# Editing an antibody Fv against an ABM domain-containing protein

The starting design is an antibody Fv that sits across a largely helical face of an ABM domain-containing protein and reaches into the neighbouring loops.

Target: MESARLDVLSGREEDFLAAFTEARPLIAVQPGFRSLELRRCLDEGRGSRFLLQVEWETLADHTEGFRRSAEYERWRTLLHPYYSPFPEVEHYGEPVLTA

Starting design: VH: QVQLVQSGAEVKKPGSSVKVSCKASGGSIRKVLISWVRQAPGQGLEWMGGIILILDVTNYAQKFQGRVTITADESTSTAYMELSSLRSEDTAVYYCARTGPLPGPWDLPYWGRGTLVTVSS VL: DIQMTQSPSTLSASVGDRVTITCRASEGVFEYLAWYQQKPGKAPKLLIYKASNLQSGVPSRFSGSRSGTEFTLTISSLQPDDFATYYCQQDEGFPFTFGGGTKVEIK

Backbone model:
Amino acid sequence: MESARLDVLSGREEDFLAAFTEARPLIAVQPGFRSLELRRCLDEGRGSRFLLQVEWETLADHTEGFRRSAEYERWRTLLHPYYSPFPEVEHYGEPVLTA
Amino acid sequence: QVQLVQSGAEVKKPGSSVKVSCKASGGSIRKVLISWVRQAPGQGLEWMGGIILILDVTNYAQKFQGRVTITADESTSTAYMELSSLRSEDTAVYYCARTGPLPGPWDLPYWGRGTLVTVSS
Amino acid sequence: DIQMTQSPSTLSASVGDRVTITCRASEGVFEYLAWYQQKPGKAPKLLIYKASNLQSGVPSRFSGSRSGTEFTLTISSLQPDDFATYYCQQDEGFPFTFGGGTKVEIK
């Protein structure tokens, strides 16, 4: 699972969400893509922060496959300008515990 | 074919502001990233900020946040960088540069010749 | 911000030498790194984009490579026109950041 905290330019959150909606097909067609969730931070004063979580079949499907695709250039053009700063991306395995 | 023509050299006093222009020819600036890069005498290159007109999005390096304003006028194909509260450390050559059409690589194949801004008391 | 550590800061070489300059990114930038050449009194000139792609009009003696977060610019046989300062720049994300530069001087 890919996980990234996205800090979006203040006042541009709705424009970002519109751009993300347009960008969704670009990632959804990628080999190894399983699912995507984008959640908005509820904490007071952090309404420009989002959590992106993407499930991939393998780590390489994201880190090499998507990143090398023609669709990635359009993805980064639509979305990356809205990040301030550019996010750190982390990857997690299957759950080690569930309740 | 693409040319970026910058405004002329300026001499400024500390505490004042400077606004440098960058006029593009040979294509629209609507779907490109225009960057501003400065270089102090004998020093390296420093990215200040950039603008993508079609998205109406501007990004700044943290060091310049609050002092720099980057704008552009599509009708005149001209970008502007304004730096306020000038200090002697702001003495530098200020370059504008732009990408090819977006979507595409964000590297900078096109550069202006630079504008020397000298800040002296 | 992503820091670019460039080395060496100065390099002395002779015409015909193989020259290697390195940049290391503090975070992953994938292949989004460019190399620029700058001569005194001139604007920077793009040499390499996306780590290894040669810009149009740049001689084939220039090449770029990536290993993880480490990037290399190689000049296979140094020519008189190549005495200049070289900069790497990451363009994965904002803010863009440059390496500190490498001045290539005649030995």
């Amino acid at each position: 699972m890919e996980s990234a905290r996205l800090d979006v330019l203040s006042g541009r959150e709705e424009d970002f969400l519109a751009a993300f909606t347009e960008a969704r097909p670009l990632i959804a067609v990628q080999p190894g893509f399983r699912s995507l969730e984008l959640r908005r931070c509820l904490d007071e004063g952090r309404g420009s922060r989002f959590l992106l979580q993407v499930e991939w079949e393998t780590l390489a499907d994201h880190t090499e496959g998507f990143r090398r695709s023609a669709e990635y250039e359009r993805w980064r053009t639509l979305l990356h300008p809205y990040y301030s700063p550019f996010p750190e991306v982390e990857h997690y395995g299957e759950p080690v515990l569930t309740a | 074919q693409v040319q970026l023509v910058q405004s002329g050299a300026e001499v400024k006093k500390p505490g004042s502001s400077v606004k440098v222009s960058c006029k593009a020819s040979g294509g629209s600036i609507r779907k490109v990233l225009i960057s501003w890069v400065r270089q102090a005498p004998g020093q390296g290159l420093e990215w200040m900020g950039g603008i993508i007109l079609i998205l109406d999005v501007t990004n700044y390096a943290q060091k310049f946040q609050g002092r720099v304003t980057i704008t552009a006028d599509e009708s005149t194909s001209t970008a502007y960088m304004e730096l306020s509260s000038l200090r002697s450390e702001d003495t530098a050559v200020y370059y504008c540069a732009r990408t090819g059409p977006l979507p595409g690589p964000w590297d900078l194949p096109y550069w202006g010749r630079g504008t020397l801004v000298t800040v002296s008391s | 911000d992503i820091q670019m550590t460039q080395s060496p800061s100065t390099l002395s070489a002779s015409v015909g030498d193989r020259v290697t300059i390195t940049c290391r990114a503090s975070e992953g930038v994938f292949e989004y790194l460019a190399w620029y050449q700058q001569k005194p009194g001139k604007a920077p000139k793009l040499l390499i984009y996306k780590a290894s792609n040669l810009q149009s009009g740049v001689p084939s003696r220039f090449s770029g490579s990536r290993s993880g977060t480490e990037f290399t610019l190689t000049i296979s046989s140094l020519q008189p026109d190549d005495f200049a300062t070289y900069y790497c720049q990451q363009d994965e994300g904002f803010p863009f950041t440059f390496g500190g530069g490498t001045k290539v001087e005649i030995k």

Numbering is sequential along each chain. Binder residues are always marked heavy or light, and unmarked residues belong to the target. All structures and binding changes here come from computational prediction, with nothing measured in the lab.

Heavy CDR-H2 covers the target's Pro81 and Tyr82, while CDR-H3 lies along the helix around Thr77. The light chain meets a more charged patch, forming salt bridges with Arg68, Glu73 and Arg76, and also rests on Phe86. Each mutant is compared with its parent, the best design so far.

## Mutant 1: heavy L55F/V57I, light F30Y/E31K

Heavy Leu55 and Val57 both rest on Pro81. Light Phe30 lies against Arg67 and Arg68, and light Glu31 pairs with Arg68.

Predicted affinity is lower. Heavy Phe55 shifts to Thr77, heavy Ile57 adds Leu9, light Tyr30 keeps only Arg67, and light Lys31 finds no steady partner. Putting a positive charge beside Arg68 is a plausible cause, though the four edits cannot be separated.

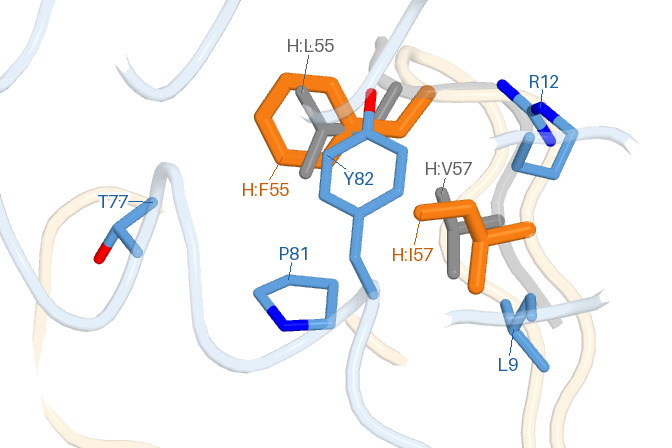
Heavy L55F/V57I near Leu9, Thr77 and Pro81, with old side chains gray, new ones orange and target residues blue. Here and below, any dashes link polar atoms that lie close in one sampled model; the text follows the consensus of the predictions, so the two can differ.

## Mutant 2: light F30Y/E92Y

Light Phe30 contacts Arg67 and Arg68, while light Glu92 forms a salt bridge with Arg76 and leans on Phe86.

The pair is expected to hurt. Light Tyr92 keeps Phe86 and hydrogen-bonds to Arg67, but the salt bridge goes, as does the backbone bond from light Phe94 to Phe86. Light Tyr30 misses Arg68. Removing a charge partner of Arg76 without replacing it may be the main cost.

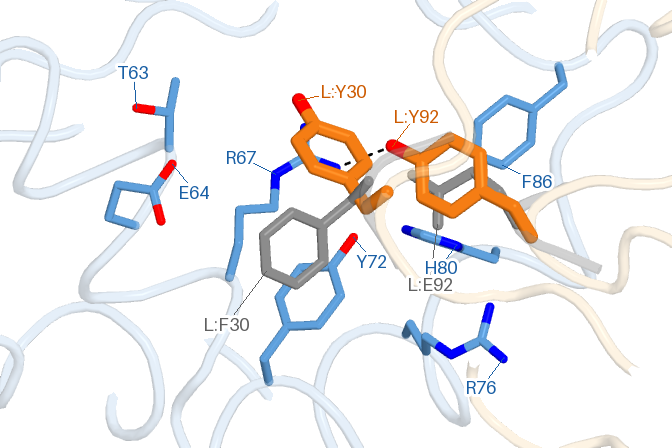
Light F30Y/E92Y with Arg67, Arg76 and Phe86.

## Mutant 3: heavy G104S

Heavy Gly104, in CDR-H3, only grazes Glu73 and Thr77.

Serine is predicted to be tolerated, with no clear gain, so the parent stays. It too makes little contact, although heavy Pro103 and Pro105 now touch Glu73. There seems to be room for a small side chain but little for it to do.

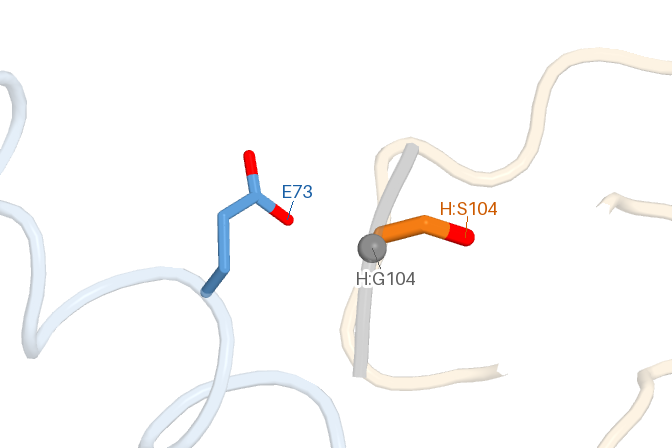
Heavy G104S beside Glu73.

## Mutant 4: heavy G104S, light E92Y

Heavy Gly104 lies at the fringe of Glu73 and Thr77, whereas light Glu92 engages Arg76 and Phe86 directly.

The predicted effect is negative. Light Tyr92 hydrogen-bonds to Arg67 and Tyr72, but the Arg76 salt bridge and the backbone bond to Phe86 disappear again. Since the serine alone is neutral, light E92Y is the likely cause.

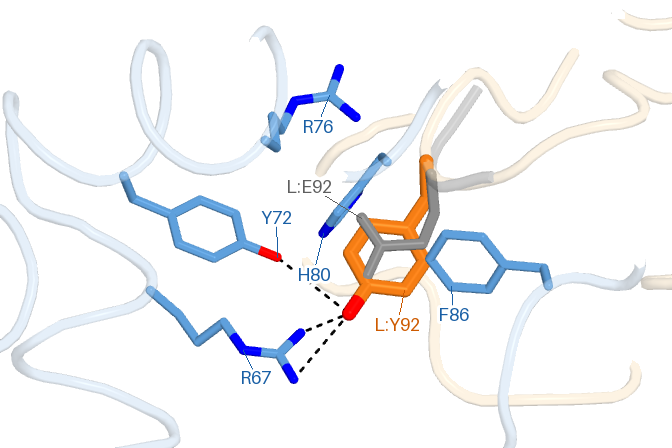
Light E92Y among Arg67, Tyr72, Arg76 and Phe86.

## Mutant 5: heavy D56P, light Y32F/K50R/E92K

Heavy Asp56 bonds to Arg12 through its backbone. Light Tyr32 hydrogen-bonds to Glu73, light Lys50 pairs with the same glutamate, and light Glu92 pairs with Arg76.

This set is predicted to destabilize the complex. Heavy Pro56 and light Arg50 preserve the old interactions, but light Phe32 loses Glu73. Light Lys92 brings a positive charge toward Arg76, which now pairs with light Asp91. The missing hydroxyl and the charge reversal are both suspects.

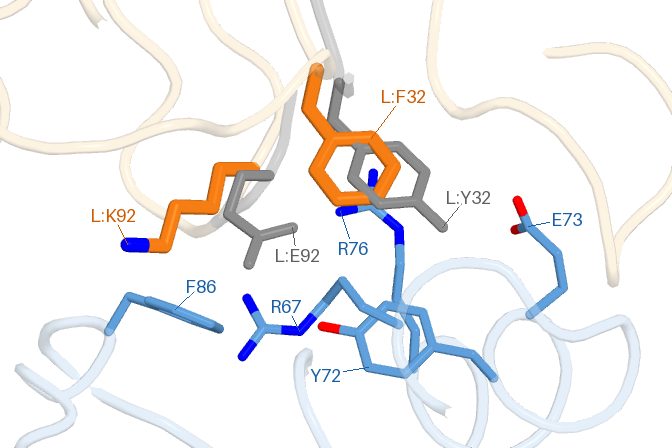
Light Y32F/E92K with Tyr72, Glu73, Arg76 and Phe86.

## Mutant 6: heavy I52Y

Heavy Ile52 is one of the aliphatic CDR-H2 residues covering Pro81.

Tyrosine is predicted to be advantageous, and this mutant becomes the parent. The ring lies on Thr77. Around it, heavy Leu55 gains Tyr82 and heavy Pro103 gains Thr77, while heavy Leu102 leaves Thr77 and heavy Trp106 leaves Pro81. The larger side chain probably fills the space against the helix better.

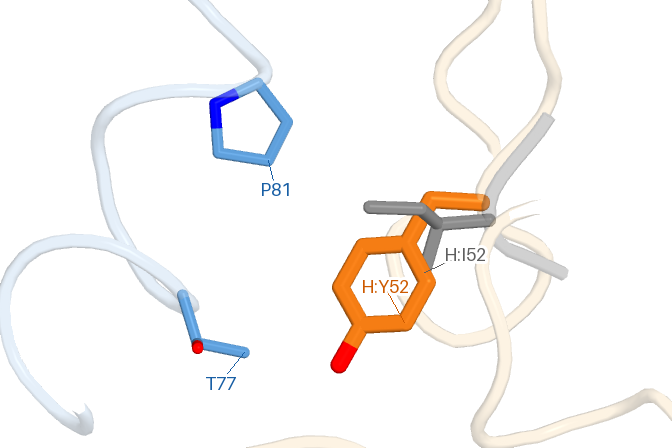
Heavy I52Y with Thr77 and Pro81.

## Mutant 7: heavy N59R/W106F

Heavy Asn59 hydrogen-bonds to the Pro81 backbone, and heavy Trp106 lies against Arg76 and His80.

Predicted affinity is higher, and both edits are carried forward. Heavy Arg59 bonds to the backbones of Pro81 and Tyr83 and reaches Leu9. Heavy Phe106 keeps Arg76, and the heavy Gly104 backbone gains a bond to Thr77. Arginine's length and multiple donors suit exposed carbonyls, while the smaller ring may let CDR-H3 settle. Either edit could be responsible.

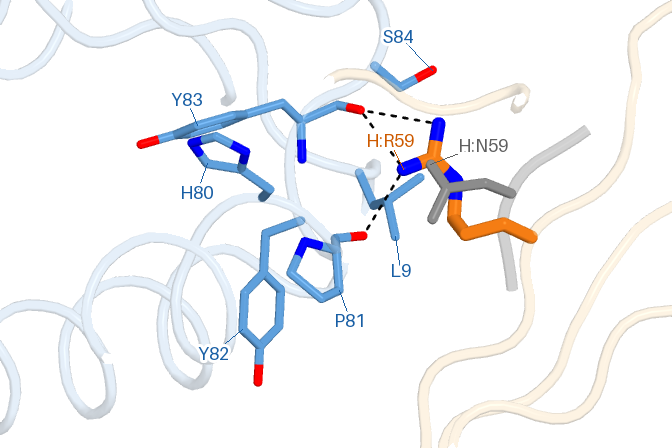
Heavy N59R with Leu9 and the stretch from His80 to Ser84.

## Mutant 8: light F30Y/Y32D

Light Phe30 touches Arg67 and Arg68. Light Tyr32 spreads over Tyr72, Glu73 and Arg76, with a hydrogen bond to Glu73.

The combination is predicted to be damaging. Light Tyr30 contacts Thr63 and Arg67. Light Asp32 pairs with Arg76 but sits near the like-charged Glu73, and light Glu92 loses its own bridge to Arg76. The binder appears to give up aromatic packing merely to swap one salt bridge for another.

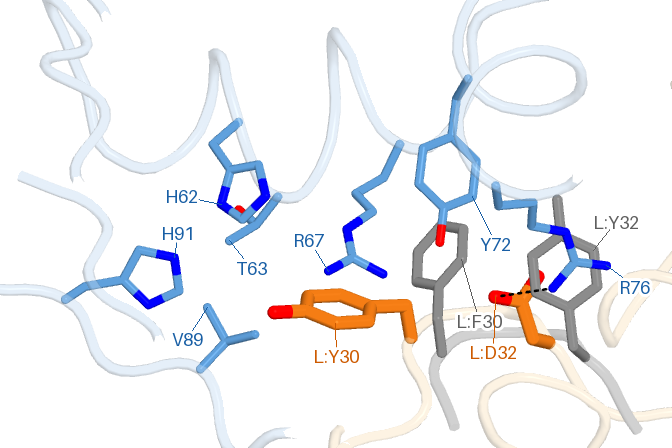
Light F30Y/Y32D with Thr63, Arg67, Tyr72 and Arg76.

## Mutant 9: light E92Y

In the current parent, light Glu92 pairs with Arg76, hydrogen-bonds to Tyr72, rests on Phe86 and bonds to His80 through its backbone.

On its own, the edit is expected to hurt. Light Tyr92 lies against His80 and Phe86 and bonds to Arg67, but the salt bridge is gone, along with the bond from heavy Gly104 to Thr77. In this setting the extra packing apparently does not repay those losses.

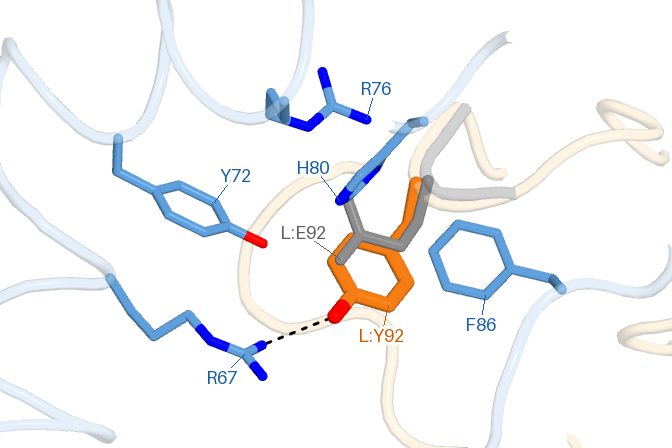
Light E92Y with Arg67, Arg76, His80 and Phe86.

## Mutant 10: heavy D56Y/P103S/F106Y, light K50H

The heavy Asp56 backbone bonds to Arg12, heavy Pro103 sits on Arg74 and Thr77, and heavy Phe106 on Arg76. Light Lys50 pairs with Glu73.

Predicted affinity is much lower. Heavy Tyr56 keeps its backbone bond and heavy Tyr106 adds a bond to the Arg76 backbone. However, heavy Ser103 has no stable contact, heavy Leu102 and Gly104 let go of Thr77, and light His50 offers Glu73 only a hydrogen bond. A loosened CDR-H3 and a lost charge pair may add up.

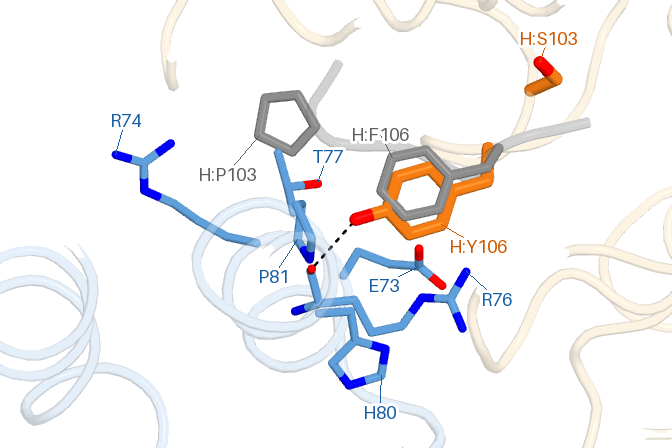
Heavy P103S/F106Y with Arg74, Arg76 and Thr77.

## Mutant 11: light Y32D

This edit removes the light Tyr32 ring that covers Tyr72, Glu73 and Arg76.

The predicted effect is negative. Light Asp32 and Asp91 both pair with Arg76, while light Glu92 loses its bridge, as in mutant 8. Three acids around one arginine are probably more than it can use, so little offsets the missing ring.

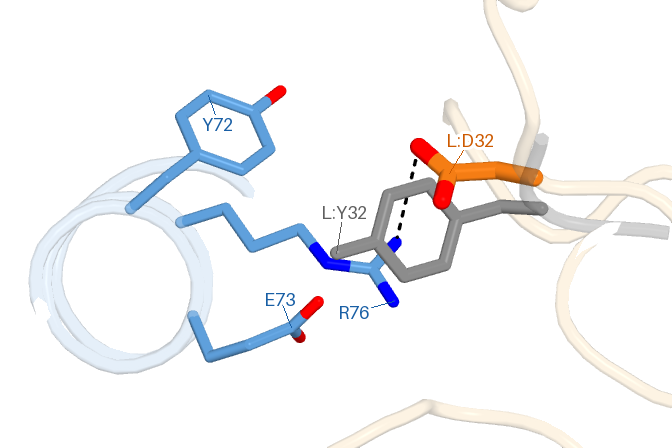
Light Y32D with Tyr72, Glu73 and Arg76.

## Mutant 12: heavy V57I

Heavy Val57 rests on Pro81 and Tyr82.

Predicted affinity is essentially unchanged, and the edit is not kept. Heavy Ile57 holds both contacts and adds Leu9, but heavy Leu55 loses Tyr82. The extra carbon seems only to redistribute the packing.

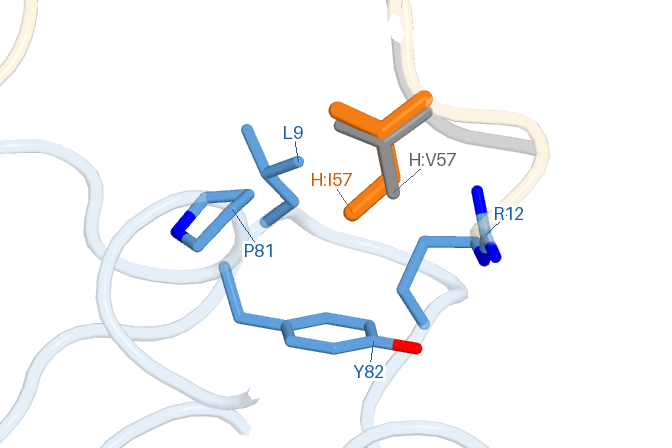
Heavy V57I with Leu9, Pro81 and Tyr82.

## Mutant 13: light E31Y

Light Glu31, in CDR-L1, forms a salt bridge with Arg68.

Tyrosine is predicted to be tolerated, leaving the parent in place. It lies along Arg68 and hydrogen-bonds to Glu64, while light Phe30 loses Arg68 and light Tyr32 loses Glu73. Gains and losses appear to cancel, suggesting that this position does not need a negative charge.

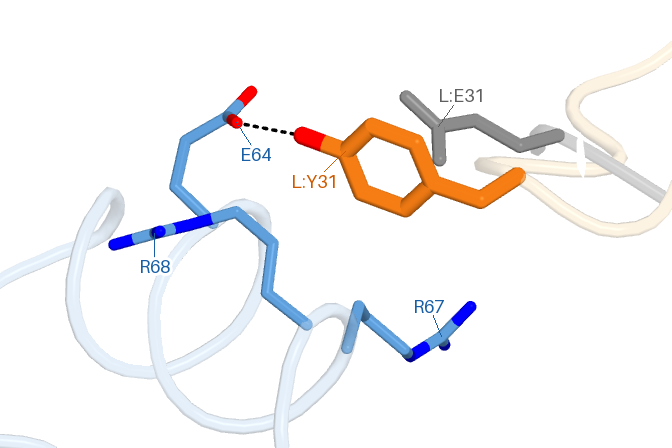
Light E31Y with Glu64, Arg67 and Arg68.

## Mutant 14: heavy L55F/R59H, light E27Q/F30Y

Heavy Leu55 nestles against Leu78, Pro81 and Tyr82, and heavy Arg59 reaches Leu9 and the backbones of Pro81 and Tyr83. Light Glu27 is near the like-charged Glu88, and light Phe30 touches Arg67 and Arg68.

Together the edits are predicted to destabilize the complex. Heavy His59 keeps only the Pro81 bond, heavy Phe55 loses Tyr82, and light Tyr30 loses Arg68. Light Gln27 removes a possible repulsion but makes hardly any contact. The thinner CDR-H2 contacts may outweigh that relief.

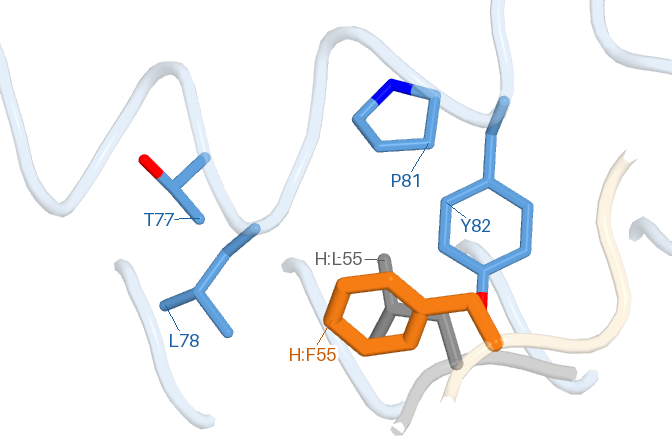
Heavy L55F with Leu78, Pro81 and Tyr82.

## Mutant 15: heavy G104A, light F94Y

Heavy Gly104 bonds to Thr77 through its backbone, and light Phe94 covers His80 and Pro81.

These small additions are predicted to be damaging. Heavy Ala104 lacks the Thr77 bond, light Tyr94 retains only Pro81, and light Glu92 loses Tyr72. Either edit may disturb a close fit. The neutral serine of mutant 3 does not settle the matter, since its parent lacks the Thr77 bond.

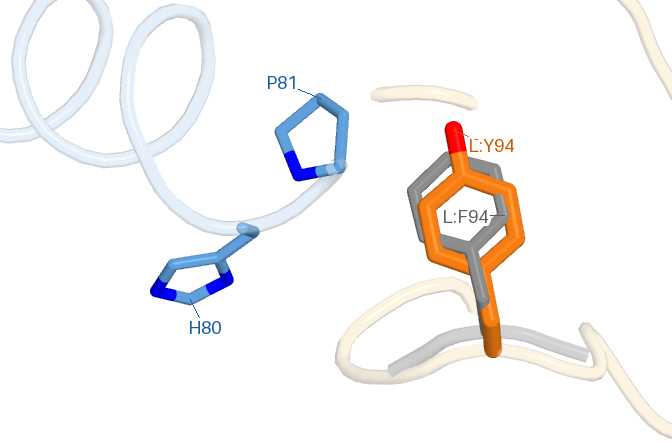
Light F94Y with His80 and Pro81.

## Mutant 16: heavy L55K/D56T, light Y32R/D91N

Heavy Leu55 occupies the patch formed by Leu78, Pro81 and Tyr82, and light Tyr32 covers Tyr72, Glu73 and Arg76. Heavy Asp56 and light Asp91 make backbone bonds to Arg12 and Arg76, respectively.

The predicted effect is strongly negative. Both backbone bonds survive, but heavy Lys55 abandons the hydrophobic patch for Glu22. Light Arg32 pairs with Glu73 while approaching Arg76, just as light D91N removes a nearby acid. Lost packing and crowded positive charge probably outweigh the new salt bridges.

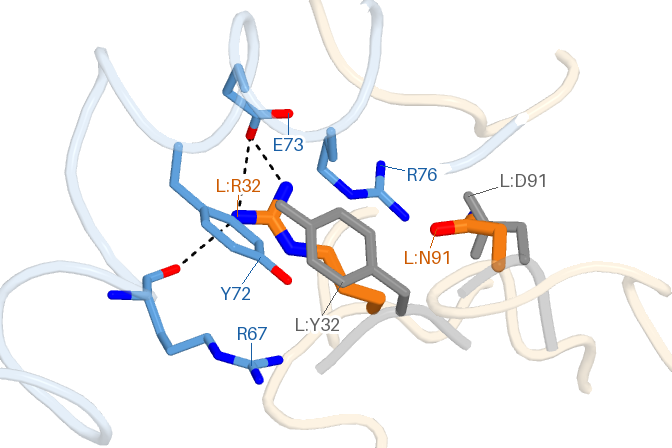
Light Y32R/D91N with Arg67, Glu73 and Arg76.

## Mutant 17: heavy P105Y, light K50N/D91E/E92L

Heavy Pro105 only brushes Glu73 and Arg76. Light Lys50 pairs with Glu73, while light Asp91 and Glu92 hold Arg76 by a backbone bond and a salt bridge.

This set is expected to hurt badly. The binder cannot be placed reliably, so there are no contacts to explain the result. Removing two salt bridges while replacing a loop-stiffening proline is one possible reason.

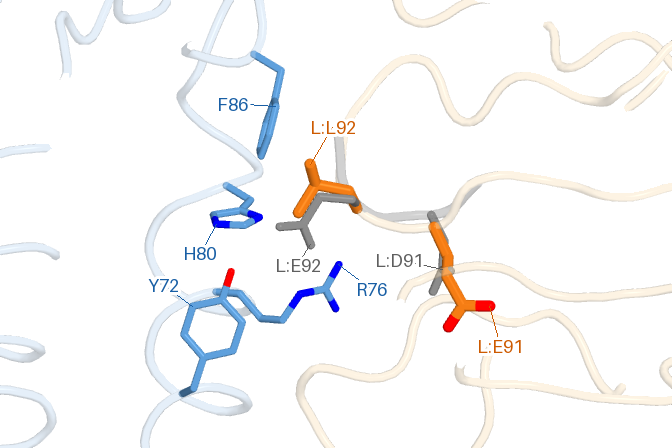
Light D91E/E92L laid onto the parent's pose, with Tyr72, Arg76, His80 and Phe86.

## Mutant 18: light F30Y/E31Y/Y32D/E92Y

Light Phe30 and Glu31 share Arg68, light Tyr32 covers Tyr72, Glu73 and Arg76, and light Glu92 supplies a salt bridge to Arg76.

The combination is predicted to stabilize the complex and becomes the parent. Light Asp32 pairs with Arg76 and bonds to Tyr72, despite the nearby Glu73, while light Tyr92 lies on His80 and Phe86. Light Tyr30 contacts Thr63 and Arg67, and light Tyr31 contacts Glu64 and Arg68. Light Arg66, in the framework, trades its proximity to Arg68 for a salt bridge with Glu64.

Singly, light Y32D and E92Y are each predicted to be damaging, and light E31Y neutral. A likely explanation is that acid and ring exchange places: light Asp32 replaces the lost bridge, while light Tyr92 removes a competing acid and restores aromatic packing. No mutant isolates that pair, so the other two tyrosines may matter as well.

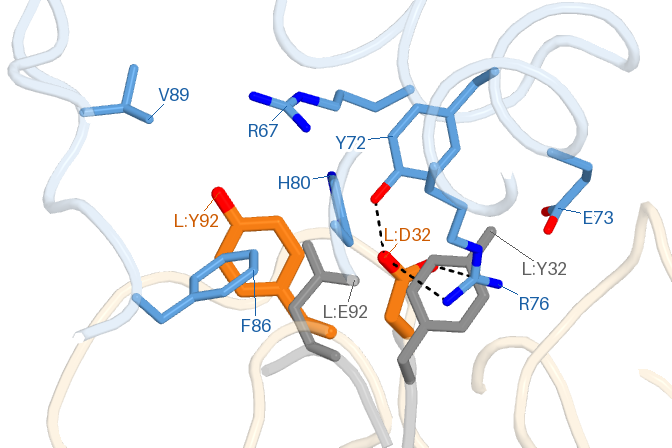
Light Y32D/E92Y with Tyr72, Glu73, Arg76, His80 and Phe86.

## The resulting design

Mutant 18 is the best overall, carrying heavy I52Y/N59R/W106F and light F30Y/E31Y/Y32D/E92Y. Its predicted affinity is much higher than the starting design's, and its interface is modelled with confidence.

Final design: VH: QVQLVQSGAEVKKPGSSVKVSCKASGGSIRKVLISWVRQAPGQGLEWMGGIYLILDVTRYAQKFQGRVTITADESTSTAYMELSSLRSEDTAVYYCARTGPLPGPFDLPYWGRGTLVTVSS VL: DIQMTQSPSTLSASVGDRVTITCRASEGVYYDLAWYQQKPGKAPKLLIYKASNLQSGVPSRFSGSRSGTEFTLTISSLQPDDFATYYCQQDYGFPFTFGGGTKVEIK

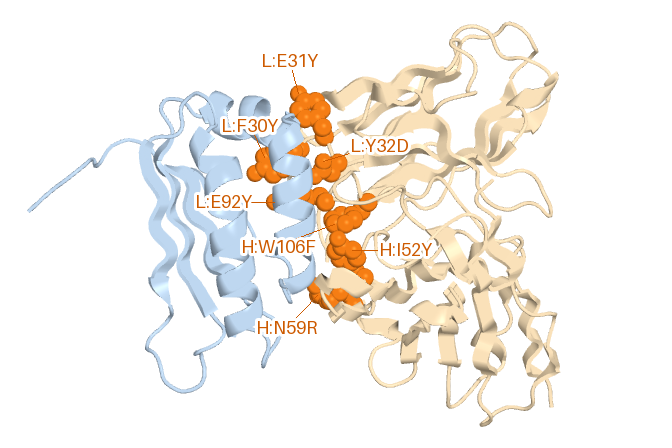
The whole final complex, with the target pale blue, the binder pale orange and side chains that differ from the start as orange spheres.

## What this target wants from a binder

On the heavy chain, the predictions favor tyrosine at 52 against Thr77 and aliphatic residues at 55 and 57 over Pro81 and Tyr82. Heavy Arg59, a long donor to the target backbone, is favored together with heavy Phe106 on Arg76. The best design also keeps heavy Pro103 and Gly104 close against Thr77.

On the light chain, they favor an acid for Arg76 with aromatic packing beside it. One acid and one tyrosine across light positions 32 and 92 fare better than two of either. The best arrangement is light Asp32 with light Tyr92, accompanied by light Tyr30 and Tyr31, with light Lys50 retained for Glu73 and light Phe94 for His80 and Pro81.

The predictions argue against positive charges at light 31, 32 or 92 near the target's arginines, a charge at heavy 55, and giving up the Glu73 salt bridge, although each of these warnings rests on mutants with several edits. Above all, they favor designing the residues around Arg76 as a group, because edits expected to hurt alone can be expected to help together.